The target was UPF0235 protein CL879_11825, from Chloroflexota.

Target sequence: MDLQIRVIPKAKRNSIEIGDDGLFKVRVTAVPARGKANDAVIALLSKLIGVPKRDIKIVRGHSARNKLVRVEGATAKQVIEKLSSD

Starting minibinder: DERERRRRVAAALAAAEPSQVEAFLRRRGLISPDGRVQPVRLGPSGARGFAVSRDDSPIRFLTYAEQVAFYEELLAQ

All structures and binding outcomes here were predicted by computation, not measured in an experiment.

Round 1 tried Leu42→Tyr in the binder's first strand, and the predicted binding call was a loss. Leucine had nestled among the target's Glu17, Ile18, Phe24 and Leu83, while tyrosine kept only Ile18. The neighboring Arg41 also lost its salt bridge to target Asp86. The larger, hydroxyl-tipped ring probably fit this mostly greasy patch poorly, and the starting sequence remained the working design.

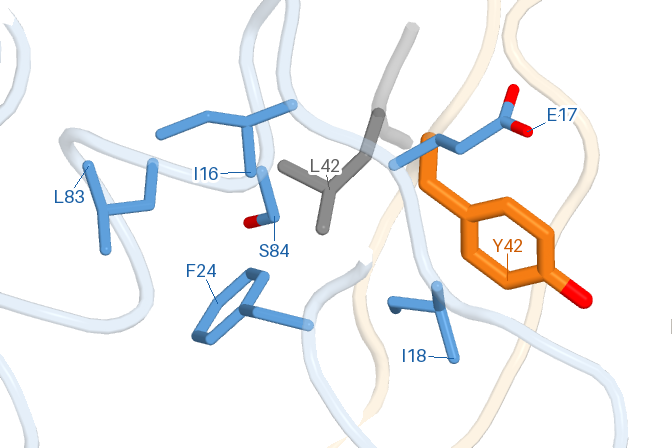
Leu42→Tyr near target Ile18, Phe24 and Leu83, with the old side chain in gray, the new one in orange and target residues in blue. In every panel, a dashed line is a polar contact in that particular model; the text follows the consensus of the predictions, so the two can differ.

In round 2, incorporating Phe61→Ile in the third strand left predicted affinity about the same. Isoleucine gave up target Leu23 but kept the packing against Ile18, Gly22 and Phe24, along with the backbone hydrogen bond to Gly22. A smaller hydrophobic residue seemed adequate in this setting, but it was not adopted.

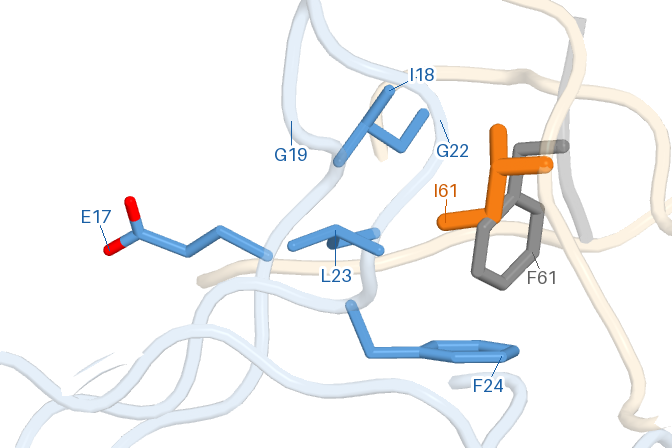
Phe61→Ile beside target Ile18, Gly22, Leu23 and Phe24.

Following Ile59→Asp, Thr63→Ser and Leu75→Ala in round 3, the binder was predicted to bind far more weakly. It could not be placed reliably on the target, and all three were dropped. Third-strand Ile59 had lain against target Met1, Leu3, Phe24, Ala76, Val79 and Ile80, loop residue Thr63 had touched target Asp21, and third-helix Leu75 had no lasting partner. Burying aspartate's charge in a hydrophobic patch was a likely cause, though it was not tested alone.

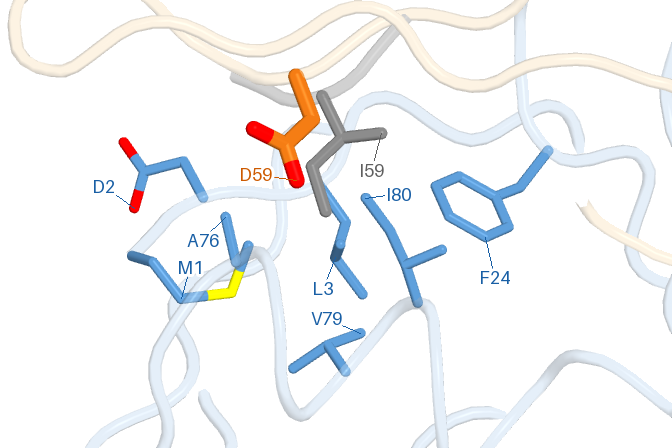
Ile59→Asp, overlaid on the earlier pose, among target Met1, Leu3, Phe24, Val79 and Ile80.

For round 4's Ala47→Glu, in the second strand, the computed call was a gain. Both side chains only grazed target Ile18, so the contacts did not explain the improvement. Glu47 joined the working design.

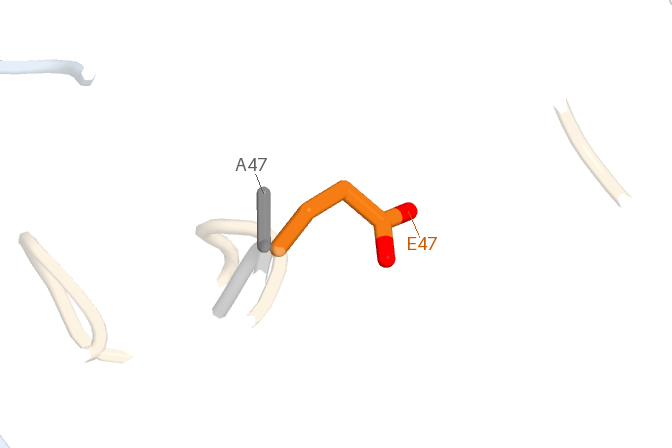
Ala47→Glu, with no target residue near enough to draw.

Round 5 incorporated Gln38→His, Pro58→Phe and Leu75→Arg, which together boosted predicted affinity. First-strand His38 rested on target Ile80, as glutamine had. In the third strand, Phe58 kept proline's contact with target Gln4 but not those with Asp2 and Leu68, and Arg75 stayed off the interface. Binder Val40 moved from target Ile80 and Ser84 onto Leu83, while the backbones of binder Pro39 and Arg41 gained hydrogen bonds to Ser84 and Leu83, respectively. This new grip may have helped, but no single substitution could be credited. All three were kept.

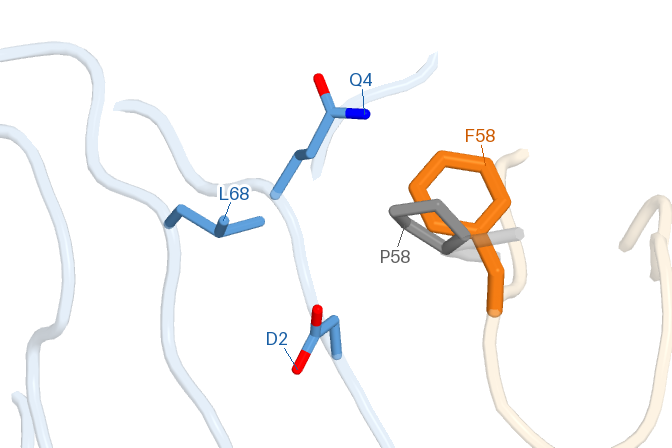
Pro58→Phe with target Asp2, Gln4 and Leu68.

After Asp56→Leu and Phe61→Thr in round 6, modelled binding was much weaker. Loop position 56 lost its backbone bond to target Ala76. Thr61 added hydrogen bonds to the target backbone at Gly19, Gly22 and Leu23, but no longer reached Leu83, and the grip from round 5 came undone. The polar contacts apparently could not offset these losses, and the pair was discarded.

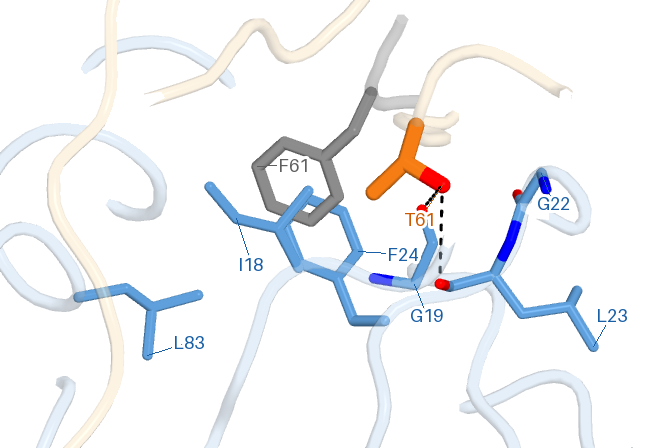
Phe61→Thr among target Gly19, Gly22, Leu23, Phe24 and Leu83.

In round 7, the prediction for Gly43→Ser, in the loop after the first strand, was a large loss. Glycine had formed a backbone bond with target Ile16. Serine bonded to target Leu83 instead, and binder Val40 and Arg41 lost their hold there. Glycine can adopt backbone angles that other residues find costly, and this loop may have needed that freedom.

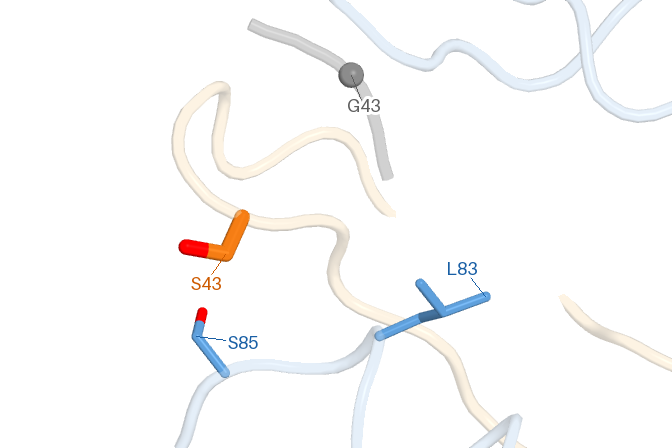
Gly43→Ser near target Leu83 and Ser85, with the old binder overlaid on the new pose.

Incorporating Gly43→Tyr in round 8 sharply reduced expected affinity. Tyrosine made the same switch from target Ile16 to Leu83 and leaned on Ser85. Since small and large replacements behaved alike, the missing glycine looked like the problem, and Gly43 stayed.

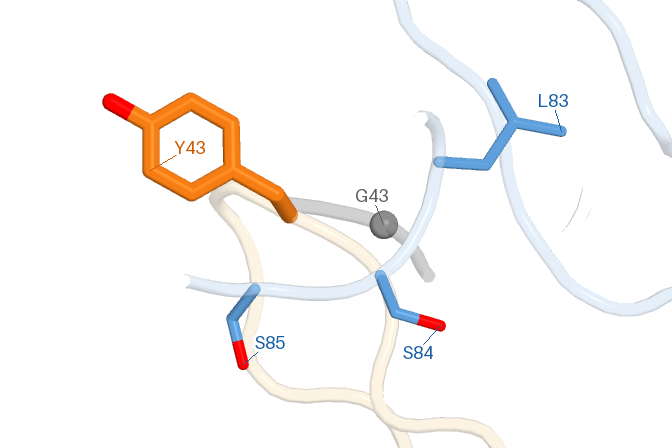
Gly43→Tyr near target Leu83, Ser84 and Ser85, with the old binder overlaid on the new pose.

Round 9 revisited Phe61→Ile, and the binder was now predicted to bind far more weakly. In this working design the phenyl ring reached both Ile18 and Leu83 of the target. Isoleucine reached neither, and the first strand's grip on Leu83 went too. A substitution tolerated earlier had become costly, perhaps because the revised interface relied on the ring's reach, so Phe61 was retained.

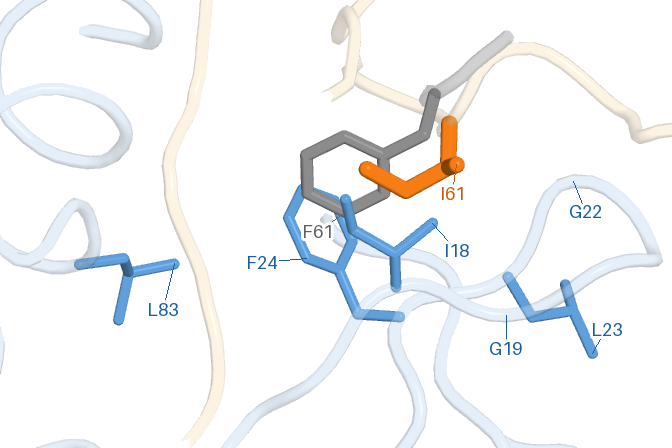
Phe61→Ile with target Ile18, Gly22, Phe24 and Leu83.

The computed call for round 10's Arg6→Leu, in the first helix, was a large loss. Arginine had formed a salt bridge with target Asp20, whereas the shorter, uncharged leucine found no stable partner. The missing charge pair was a plausible cause, although binder Val40 and Arg41 also let go of target Leu83. Arg6 stayed.

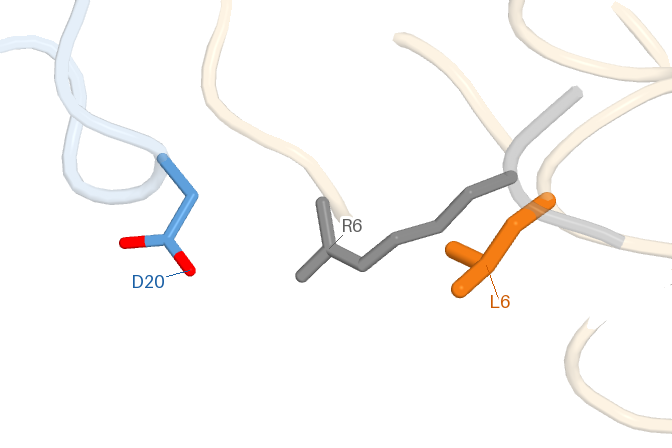
Arg6→Leu and target Asp20.

Round 11 combined Arg41→Gln, Gly43→Pro and Arg48→Leu, which lowered predicted affinity. Gln41 preserved the backbone bond to target Leu83, and second-strand position 48 lost only a glancing touch on target Ile18. Proline, which has no amide hydrogen to donate, packed against target Ile16 and Ile18 without glycine's hydrogen bond. Binder Leu42 also came away from target Ile16, Glu17 and Phe24. Proline was the natural suspect, though it was not isolated, and the set was dropped.

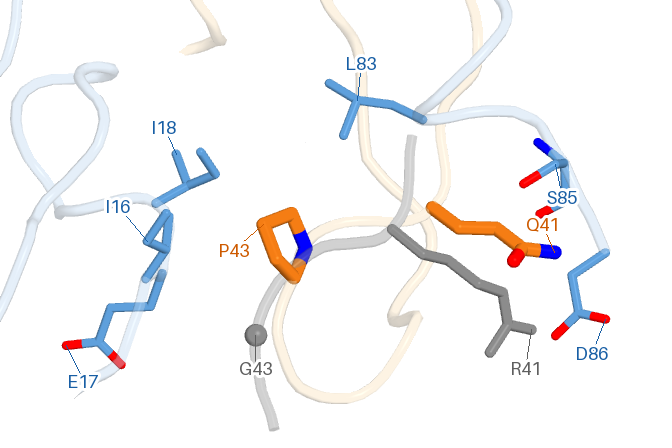
Gly43→Pro and Arg41→Gln with target Ile16, Glu17, Ile18 and Leu83.

Following Gly35→Gln in a loop and Ala65→Ser in the third helix, the round 12 binder was predicted to bind more strongly. Neither position held a regular target contact before or after. The third strand did rearrange: Phe58 left target Gln4 for Leu3 and Phe24, binder Ile59 gave up Leu3, and binder Ser57 lost its backbone bond to target Asp2. Nearby, binder Asp56 picked up target Thr75. Seating the ring on hydrophobic residues may have helped, but how the substitutions caused this was unclear. Both entered the working design.

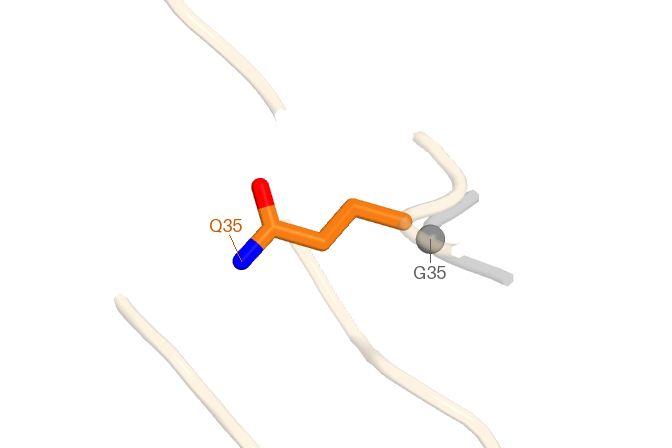
Gly35→Gln, with no target residue within drawing range.

For Val9→Ile and Arg75→Ala in round 13, the predicted call was a large loss. These positions, in the first and third helices, had no consistent target contact in either form. Yet the binder shifted, pulling His38 off target Ile80, and Val40 and Arg41 off target Leu83. The effect was presumably indirect, and neither substitution was kept.

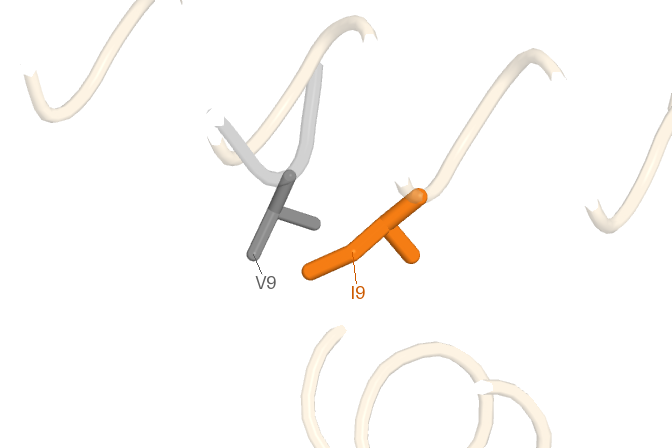
Val9→Ile, with no target residue close enough to show.

Incorporating Thr63→Ser in round 14 greatly reduced modelled affinity. Serine still touched target Asp21, but the binder shifted and lost the same first-strand contacts as in round 13. Threonine's extra methyl group may have steadied the loop, though the local contact offered no explanation. Thr63 remained.

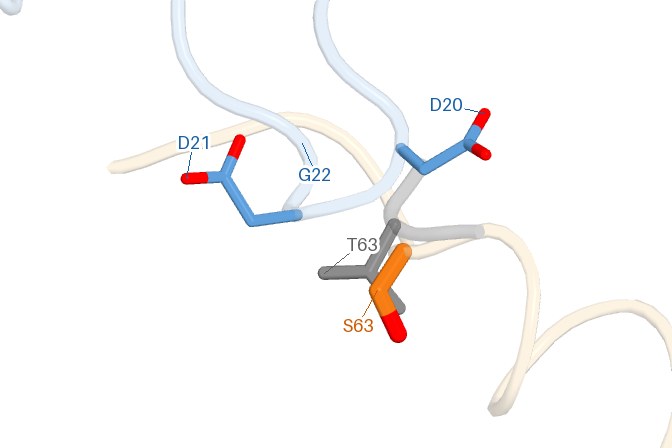
Thr63→Ser beside target Asp20, Asp21 and Gly22.

After round 15's Gly49→Pro and Phe61→Arg, binding was expected to be far weaker. No trustworthy bound arrangement emerged, and both were rejected. Second-strand Gly49 had only brushed target Ile18, while Phe61 had covered the target patch around Ile18, Phe24 and Leu83. Proline could have disrupted the strand, arginine could have forced a charge into that patch, or both.

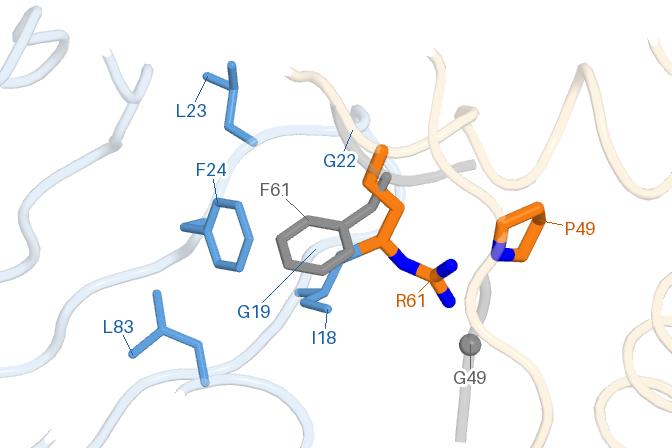
Phe61→Arg and Gly49→Pro near target Ile18, Phe24 and Leu83.

Round 16 tried Arg6→Gly, Arg48→Lys and Asp56→Leu, and the computed call was a large loss. Gly6 forfeited the salt bridge to target Asp20, while Lys48 skimmed target Ile18 as arginine had. Leu56 kept the backbone bond to target Ala76 but packed against Lys77 instead of Thr75. The broken salt bridge echoed round 10, and glycine can also loosen a helix, but the effects could not be separated. None was adopted.

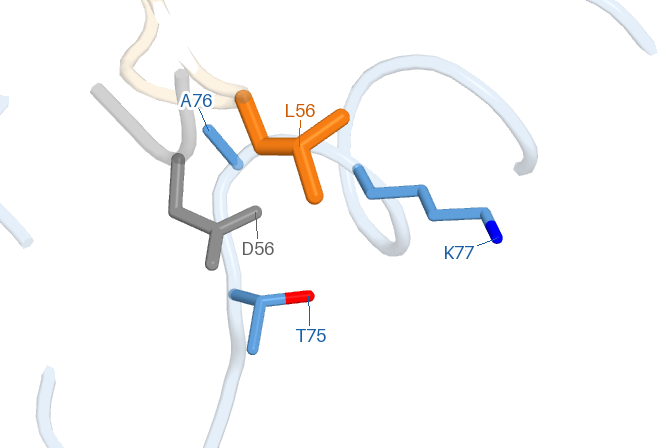
Asp56→Leu with target Thr75, Ala76 and Lys77.

The best design overall came from round 12 and was predicted to bind far better than the start, with a confidently modelled interface. It carried Gly35→Gln, Gln38→His, Ala47→Glu, Pro58→Phe, Ala65→Ser and Leu75→Arg.

Final sequence: DERERRRRVAAALAAAEPSQVEAFLRRRGLISPDQRVHPVRLGPSGERGFAVSRDDSFIRFLTYSEQVAFYEELRAQ

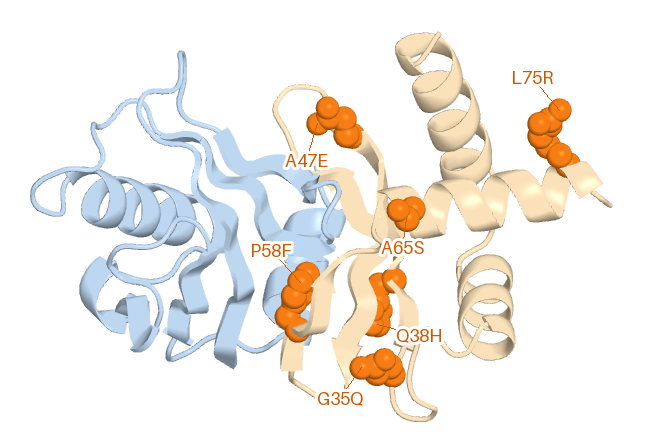
The whole final complex, with the target in pale blue, the binder in pale orange and side chains that differ from the start as orange spheres.

Against this target, the predictions favored hydrophobic side chains on three binder anchors. Leu42 lay against target Ile16, Ile18 and Phe24, Phe58 against target Leu3, Phe24 and Ile80, and Phe61 against target Ile18, Phe24 and Leu83. Around these, they favored glycine at binder position 43 for its backbone bond to target Ile16, arginine at 6 to pair with target Asp20, and threonine at 63 beside target Asp21. They also favored keeping binder Val40 and the Arg41 backbone on target Leu83, contacts that vanished in many of the largest losses.

The predictions argued against tyrosine at binder position 42, replacing Gly43 or Arg6, and shrinking Phe61 once it reached target Leu83. Combinations that put polar or charged residues at 59 or 61 also fared poorly. Even positions away from the interface moved predicted binding in both directions, so they could not be treated as free to change.